A nanobody against a bacterial DUF1801 domain protein

An arginine on one of the target's strands is the landmark of this site, offering a positive charge beside a loop with hydrogen-bonding backbone groups and near a patch of aromatic side chains. The target is a bacterial DUF1801 domain-containing protein, and the binder is a 125-residue nanobody. All structures and binding changes here were computed, and none was checked by measurement.

Target sequence: MQRKLDSPEAYRKAVPEHQKELFEKVRAAIFEAVPEIEEINEFGMLGYPGLANLAAQKHHVSLYVLPEILAKHKDRFPGTSCGKSCLRFKKADQADSEKLVKLLKEVRKTRLARE

Starting nanobody: QVQLQESGGGLVQAGGSLRLSCAASGGDFDDYSYGWFRQAPGKEREFVAASNPGGDYTYYADSVRGRFTISRDNAKNTVYLEMNSLKPEDTAVYYCAAMDFVDDGYLVEFFYDFWGQGTQVTVSS

This is the structural model for those sequences.
């Protein structure tokens, strides 16, 4: 979904029903990894400054994270399409919450070490 | 898994023209926005041009607007960059890249998820 919406809540409500379970599962892992993280709208998707970007796309849910951390974790998500910066999930069972939280905590740790 | 391969680079005189090609395979060509980036020696990689999945919207860096044209041929799964009125400052390695987004983020290298190996363009004075 590529929409210019005025709040994260509006974006979440606009996610197609068939993707809501998957989208919310990935979003929940973000808050589990970094409970204090800020959620904003940017680039037609949800943004989590210094951590990730999250989008509902036509055929998948995309999670964008720091490339060097993604490279270490990409083989832990069978069935997903993985590029340089993005994991693409088609089904909720591809988005393992424990593995996502581990990945996201490593992103957070790496970004904090650079600040 | 999308794979991208650039071709068509080379040496050209200032004021000349080149056409770069980017062959895409391993994915649904029509699902992606495609962009061109370039990196001159000692500089950071910069955005050049992008085309949305439908091909009806194109975007250009100010430095190339009016001189460069991005296009696509869906039958050949290929993206092109037509470069005219070339200047020495256009000398760089040119990269083809692909992303999911069409409306925002096309300037942002981070969102381009698949990348080619690059092709060298050298513009002599």
């Amino acid at each position: 979904m590529q929409r210019k919406l005025d709040s994260p809540e509006a974006y979440r409500k606009a996610v197609p029903e068939h993707q809501k379970e998957l989208f919310e599962k990935v979003r929940a892992a973000i808050f589990e990894a970094v409970p204090e993280i800020e959620e904003i709208n940017e680039f037609g998707m949800l943004g989590y400054p210094g951590l990730a970007n999250l989008a509902a796309q036509k055929h998948h849910v995309s999670l964008y994270v720091l490339p060097e951390i993604l490279a270490k974790h990409k083989d832990r998500f069978p069935g997903t399409s993985c590029g340089k910066s993005c994991l693409r999930f088609k089904k909720a069972d591809q988005a393992d919450s424990e593995k996502l939280v581990k990945l996201l905590k490593e992103v957070r740790k790496t970004r904090l070490a650079r600040e | 898994q999308v794979q991208l391969q650039e071709s068509g680079g080379g040496l050209v005189q200032a004021g000349g023209s080149l056409r770069l090609s980017c062959a895409a395979s391993g994915g649904d060509f029509d699902d992606y926005s495609y962009g061109w980036f370039r990196q001159a020696p000692g500089k950071e990689r910069e955005f050049v041009a992008a085309s949305n999945p439908g091909g009806d919207y194109t975007y250009y860096a100010d430095s190339v607007r009016g001189r460069f044209t991005i296009s696509r041929d869906n039958a050949k799964n290929t993206v092109y960059l037509e470069m005219n009125s070339l200047k020495p400052e256009d000398t760089a390695v040119y990269y083809c890249a692909a992303m999911d987004f069409v409306d925002d983020g096309y300037l942002v290298e981070f969102f381009y998820d698949f990348w080619g190996q690059g092709t060298q363009v050298t513009v002599s004075s």

Numbering is sequential along each chain, with no antibody scheme. Changed residues are always the binder's, in CDR3 unless noted, and the residues they touch are the target's. Each variant was compared with the reference, the best design up to then, beginning with the starting nanobody.

The first variant was V102T+D103Y+G105V+F114I. V102 had no steady contact, D103 grazed Q2, G105 grazed F43, and F114 lay against G83 and R88, the landmark arginine. It was predicted to bind much more weakly. T102 reached M45, Y103 met R3 and K4, and V105 met F43, but I114 hardly touched R88 and binder V108 lost F43. The new packing apparently did not repay those losses.

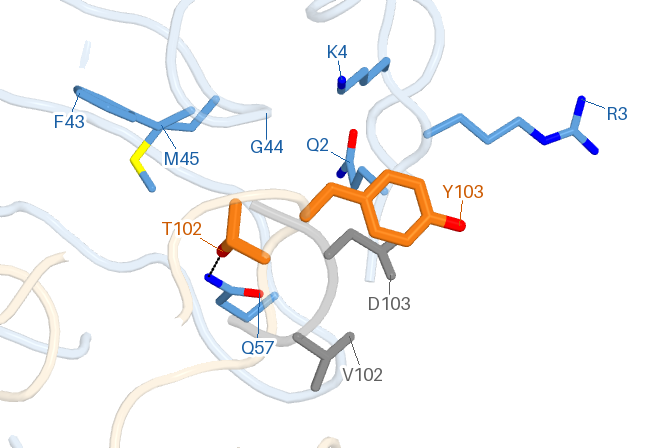
D103Y and V102T near target Q2, R3, K4 and M45, with old side chains gray, new ones orange and target residues blue. Throughout, dashed lines are the polar contacts of just the one model drawn; the text follows the consensus of the predictions, so the two can differ.

In D100A+V102F+D113T+F114Y, two well-connected aspartates changed. D100 had packed on Q57 and hydrogen-bonded to H60 and S62, while D113 had hydrogen-bonded to the backbone from G83 to C86. Both formed salt bridges with R88. The calculation strongly disfavored the variant and gave no reliable pose. Removing both charges beside the arginine is a plausible cause.

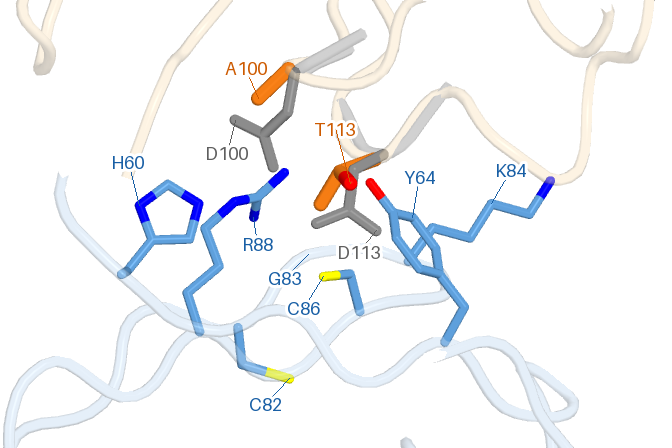
D113T and D100A overlaid on the reference pose, near target H60, K84 and R88.

D103E+G105A+D113A changed the light contacts with Q2 and F43, along with the aspartate at the G83–C86 loop. Predicted binding was weaker. A105 packed on F43, E103 had no steady partner, and A113 kept only a backbone-to-backbone hydrogen bond with K84. Binder D31 and Y32 gained hydrogen bonds to H59 and R88 respectively, perhaps too little compensation in this combination.

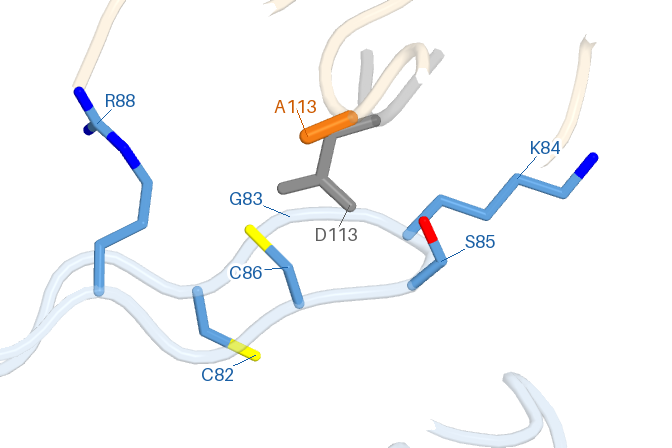
D113A beside target G83–C86 and R88.

D31Y+Y34M+D113A paired the same alanine with changes in CDR1, where D31 had brushed H59 and Y34 had no steady contact. This was predicted to bind far more weakly. No dependable complex emerged, so contacts cannot say why.

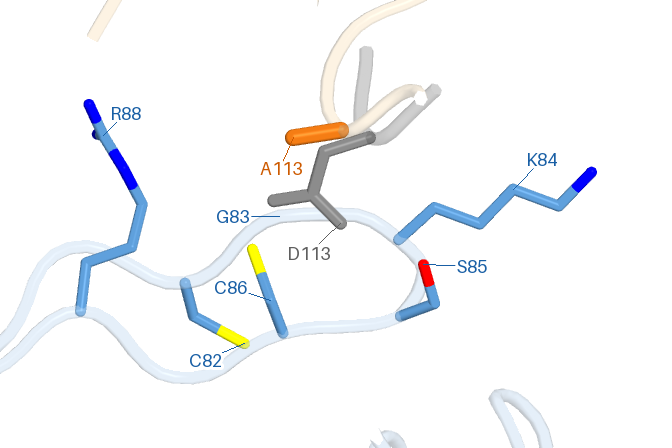
D113A with target K84, C86 and R88.

Next came D100F+D104L+F110N. Besides D100's bridge to R88, it changed D104, which paired with K4 and touched F43, and F110, which rested on Y64, V65 and S85. It was heavily disfavored by the calculation, with no settled pose. Greasy side chains facing charges and an amide facing an aromatic patch were probably poor matches.

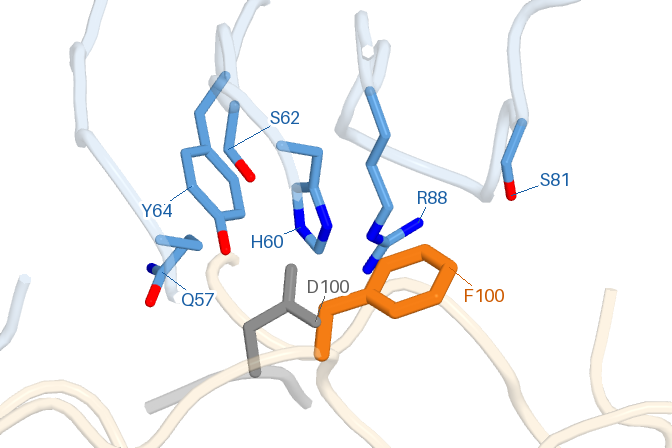
D100F overlaid on the reference pose, near target Q57, H60 and R88.

D100N+D104T+D113E altered the aspartates that paired with R88 and K4. Predicted binding fell sharply, and the pose was uncertain. Asparagine and threonine can hydrogen-bond but cannot form salt bridges, which may have mattered.

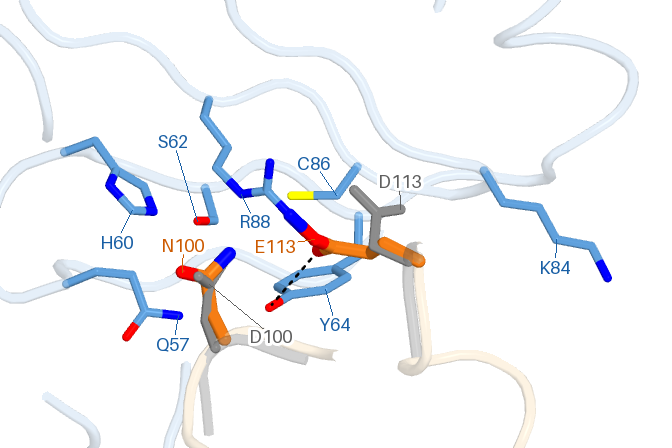
D113E and D100N near target H60, K84 and R88.

D100E+D104N+D113E revisited those aspartates, lengthening the ones at R88 and neutralizing the one at K4. The calculation put it far below the reference. Both glutamates still bridged to R88, whereas N104 only skimmed K4 and F43. The lost K4 pairing, or the cost of fitting longer side chains, could be responsible.

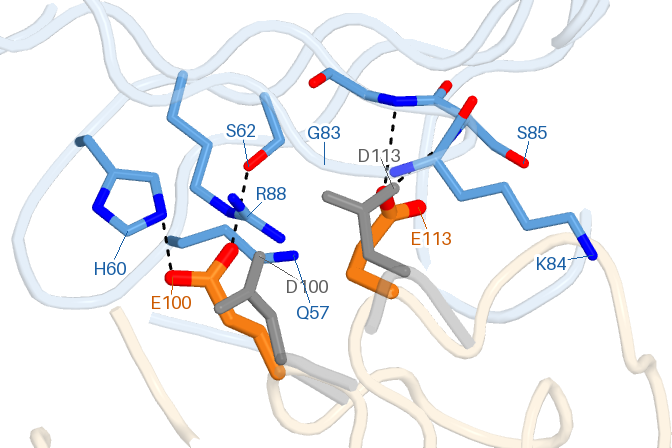
D113E and D100E near target H60, S62, C86 and R88.

D100N+F110L+F111Y+D113N changed both acids at R88, the ring on Y64 and V65, and F111, which nestled among F43, M45, N53 and Y64. Much weaker binding was predicted, without a trustworthy pose. Lost charge and altered aromatic packing were both candidate causes.

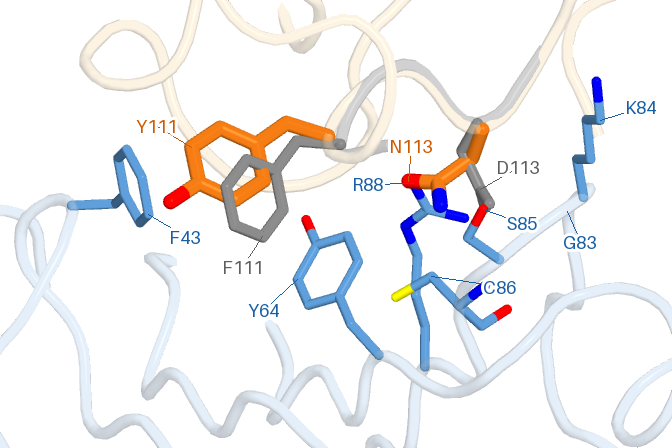
D113N and F111Y overlaid on the reference pose, near target F43, Y64 and R88.

D103H+D104E+V108I involved the residues grazing Q2, pairing with K4 and packing on F43. It was predicted to bind more weakly. H103 touched K4, E104 kept the salt bridge and I108 stayed on F43, so the contacts offer no clear explanation.

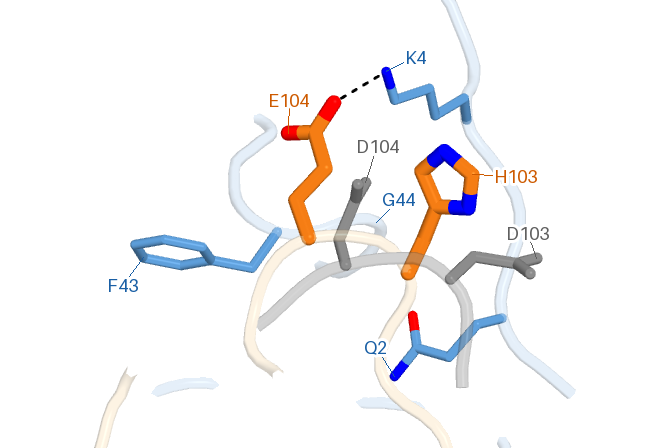
D103H and D104E near target Q2, K4 and F43.

With V102I+F110A+D113N, a valine lacking steady contacts changed alongside the ring on Y64 and an acid at R88. The calculation strongly disfavored it and could not place it reliably. Alanine would leave most of the ring's space empty, a likely contributor.

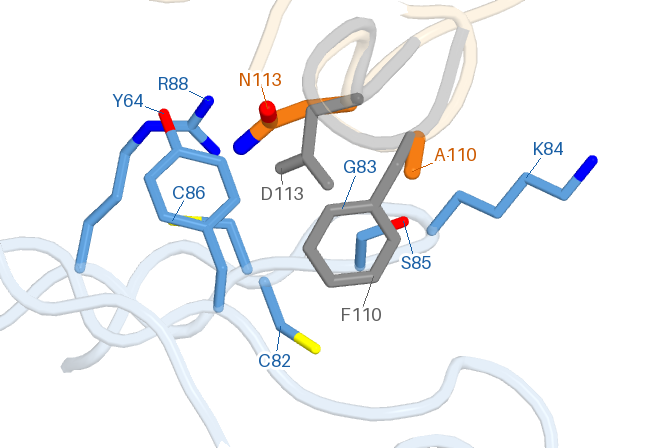
D113N and F110A overlaid on the reference pose, near target Y64, S85 and R88.

V102I+D104G+F110R changed the same valine and ring, plus the partner of K4. Predicted binding was far weaker, and no convincing pose resulted. Glycine cannot pair with lysine, and arginine probably suited the Y64–V65 surface poorly.

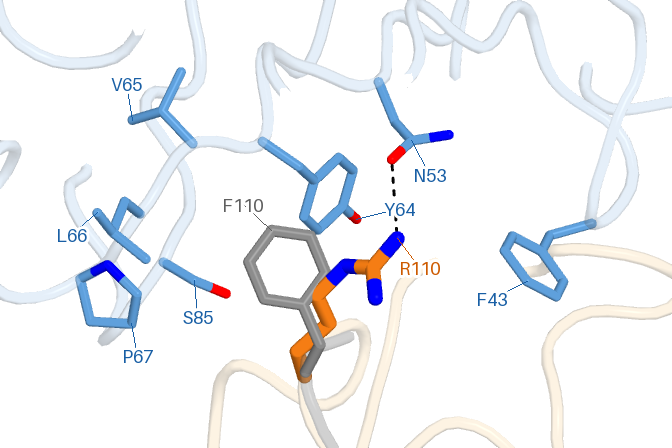
F110R near target Y64, V65 and S85.

D31Y+F101W+D103E combined the CDR1 residue brushing H59 with F101, which packed on Q2, and D103, which grazed it. The variant was predicted to bind more tightly and became the reference. Y31 lay against H59 and H60, while W101 and E103 made only glancing contacts. Tyrosine packing on the histidines is an attractive explanation, though it was never isolated.

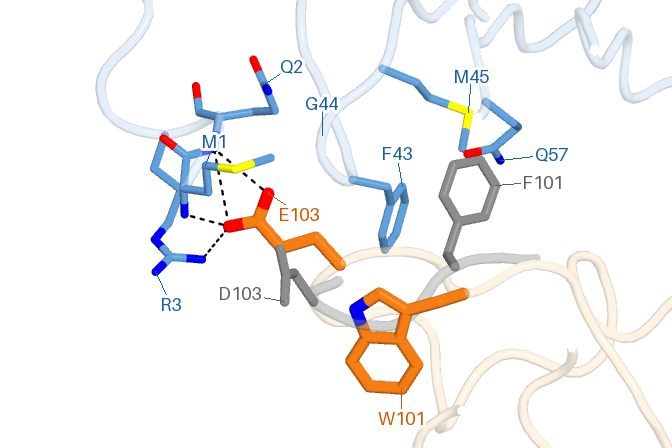
D103E and F101W near target Q2, R3, F43 and Q57.

Y57S+Y106F+L107S changed one CDR2 and two CDR3 residues, none in steady contact with the target. The calculation favored it, and all three changes were carried forward. The new residues made no steady contact either, so any effect was presumably indirect, perhaps through loop shape.

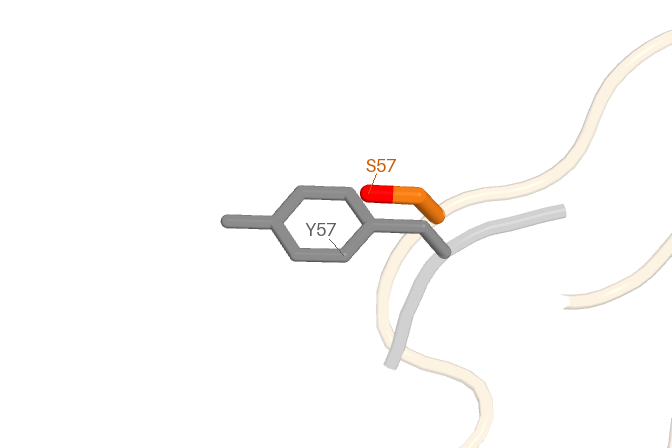
Y57S, with no target residue close enough to be drawn.

D100S+D113Q+F114L replaced the acids and the ring surrounding R88. It was predicted to bind much more weakly and had no reliable pose. The arginine would have lost its charged partners and aromatic cover together.

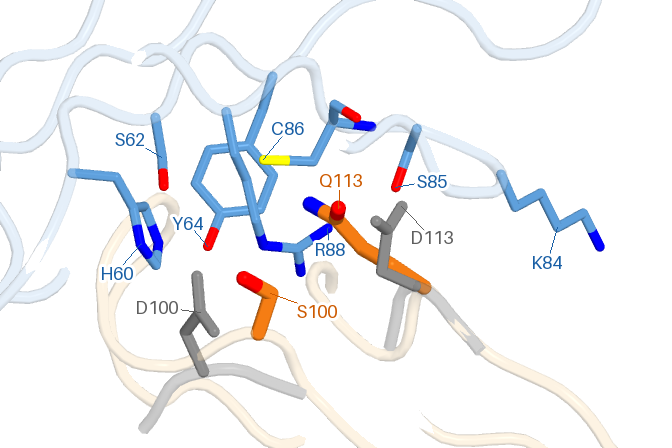
D113Q and D100S overlaid on the reference pose, near target H60, K84 and R88.

In D100H+W101E+F111S+F114L, the old residues were D100 and F114 at R88, W101, now packed on Q2, and F111 in the patch around F43. The calculation strongly disfavored this set, leaving its placement uncertain. Serine probably could not fill the space of F111, though several contacts were at stake.

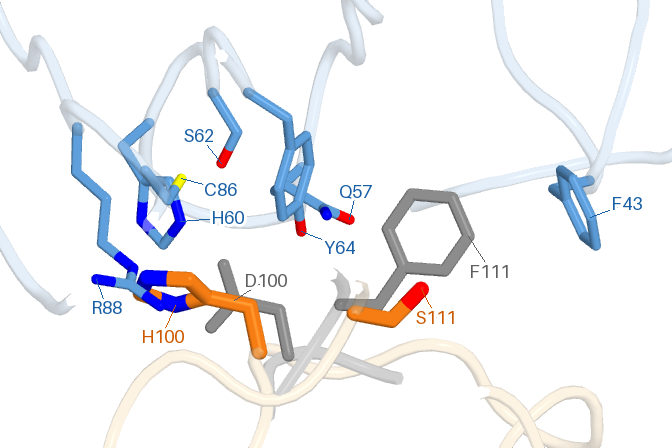
F111S and D100H overlaid on the reference pose, near target F43, Y64 and R88.

Y31S+F111M+D113Y changed the CDR1 tyrosine on H60, the ring among F43 and Y64, and the aspartate at the G83–C86 loop. Far weaker binding was predicted, with no credible pose. Methionine lacks a flat ring, and tyrosine may have crowded the loop.

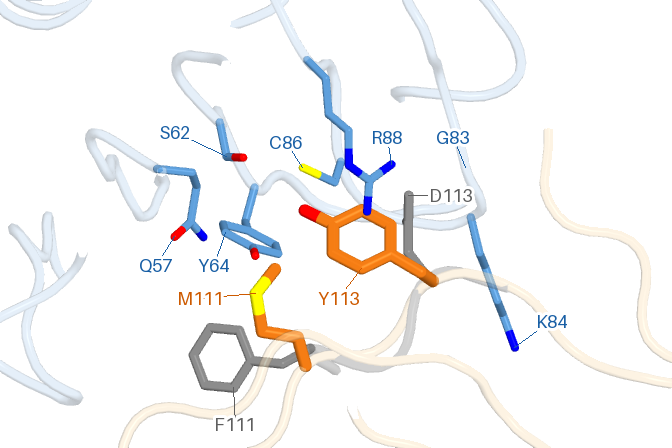
D113Y and F111M overlaid on the reference pose, near target Y64, K84 and R88.

D100E+F110Y+Y112H altered an R88 partner, the ring on Y64 and V65, and a tyrosine skimming S85. The calculation placed it far behind the reference and found no firm pose. Even an added methylene or hydroxyl may be hard to accommodate here.

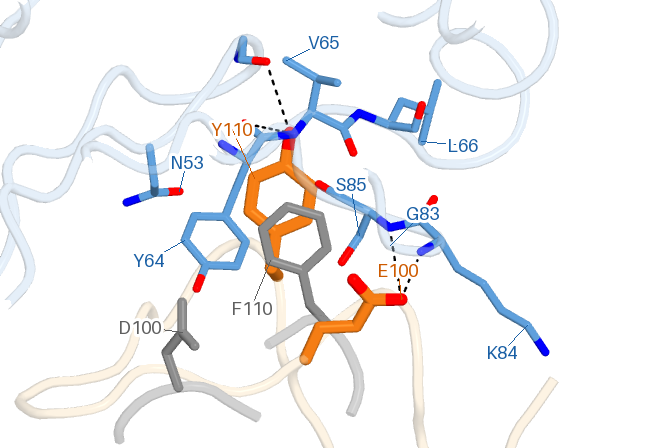
F110Y and D100E, with target N53, Y64, V65 and S85.

Y31D+W101Y+E103D+V108N changed residues then packing on H60, Q2, K4 and F43, respectively. It was predicted to bind much more weakly. D31 and D103 gained salt bridges to K58 and K4, and Y101 stayed on Q2, but N108 scarcely reached F43 and binder D113 lost its hydrogen bond to G83. Exposed ion pairs may have been a poor trade for nonpolar packing.

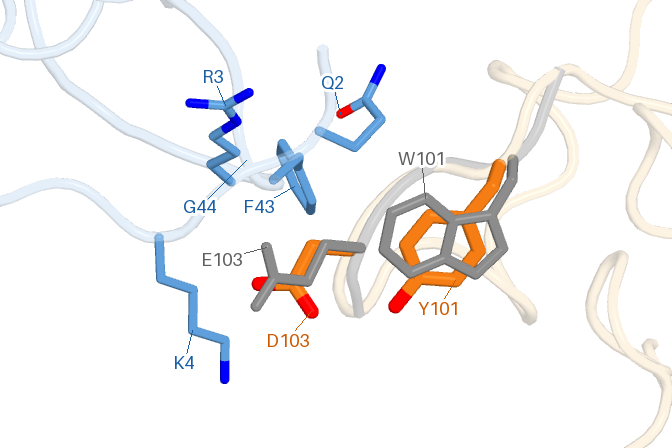
E103D and W101Y near target Q2, K4 and F43.

S33G+G105A+E109D+D113A changed a CDR1 serine without steady contacts, residues grazing F43 and K84, and the aspartate linking the loop to R88. It was predicted to bind more tightly and became the reference. A105 and binder D104 packed on F43, and binder Y32 hydrogen-bonded to R88. G33 and D109 had no steady contacts, A113 kept only its backbone bond to K84, and binder D100 and V102 lost S62 and F43, respectively. Similar A105 and Y32 contacts had appeared in the disfavored D103E+G105A+D113A, so the benefit seems to depend on the accompanying residues.

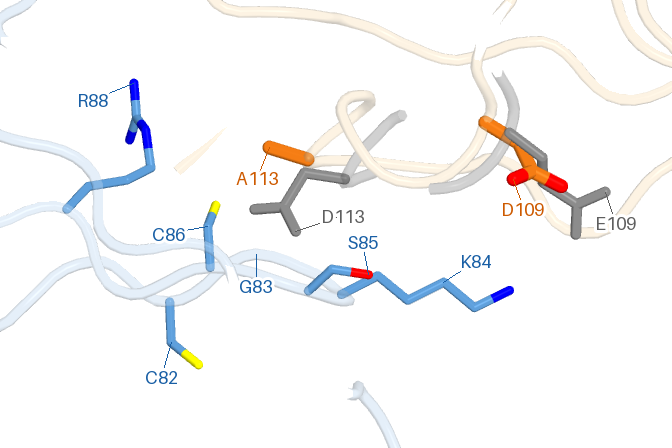
D113A and E109D, with target G83–C86 and R88.

That variant was the best overall, with a confidently modelled interface and much tighter predicted binding than the start. It carried D31Y+S33G+Y57S+F101W+D103E+G105A+Y106F+L107S+E109D+D113A.

Final nanobody: QVQLQESGGGLVQAGGSLRLSCAASGGDFDYYGYGWFRQAPGKEREFVAASNPGGDSTYYADSVRGRFTISRDNAKNTVYLEMNSLKPEDTAVYYCAAMDWVEDAFSVDFFYAFWGQGTQVTVSS

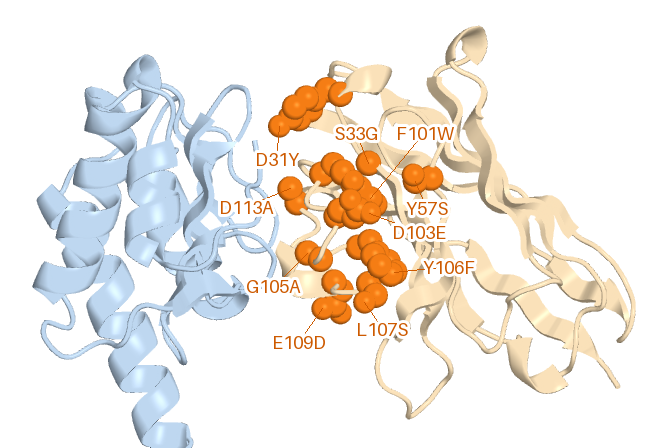
The final complex, with the target pale blue, the binder pale orange and side chains that differ from the start as orange spheres.

For this target, the predictions favor an aspartate at binder position 100, facing target R88 and H60, and another at 104, facing target K4. They favor phenylalanine at binder 110 and 111 on the target surface formed by F43, M45, Y64 and V65, and at 114 against target G83 and R88. Every variant changing one of these five was disfavored, even with close analogues, although none was changed alone.

Around that core, the calculation favored designs with small nonpolar residues at binder 105 and 108 against target F43, and tyrosine at binder 31. Binder 113 kept its backbone bond to target K84 and could do without its charge in one setting, with binder Y32 also engaging R88. The predictions argue against stripping both acids from R88, shrinking or adding polarity to the core rings, and giving up established packing for new contacts at the rim.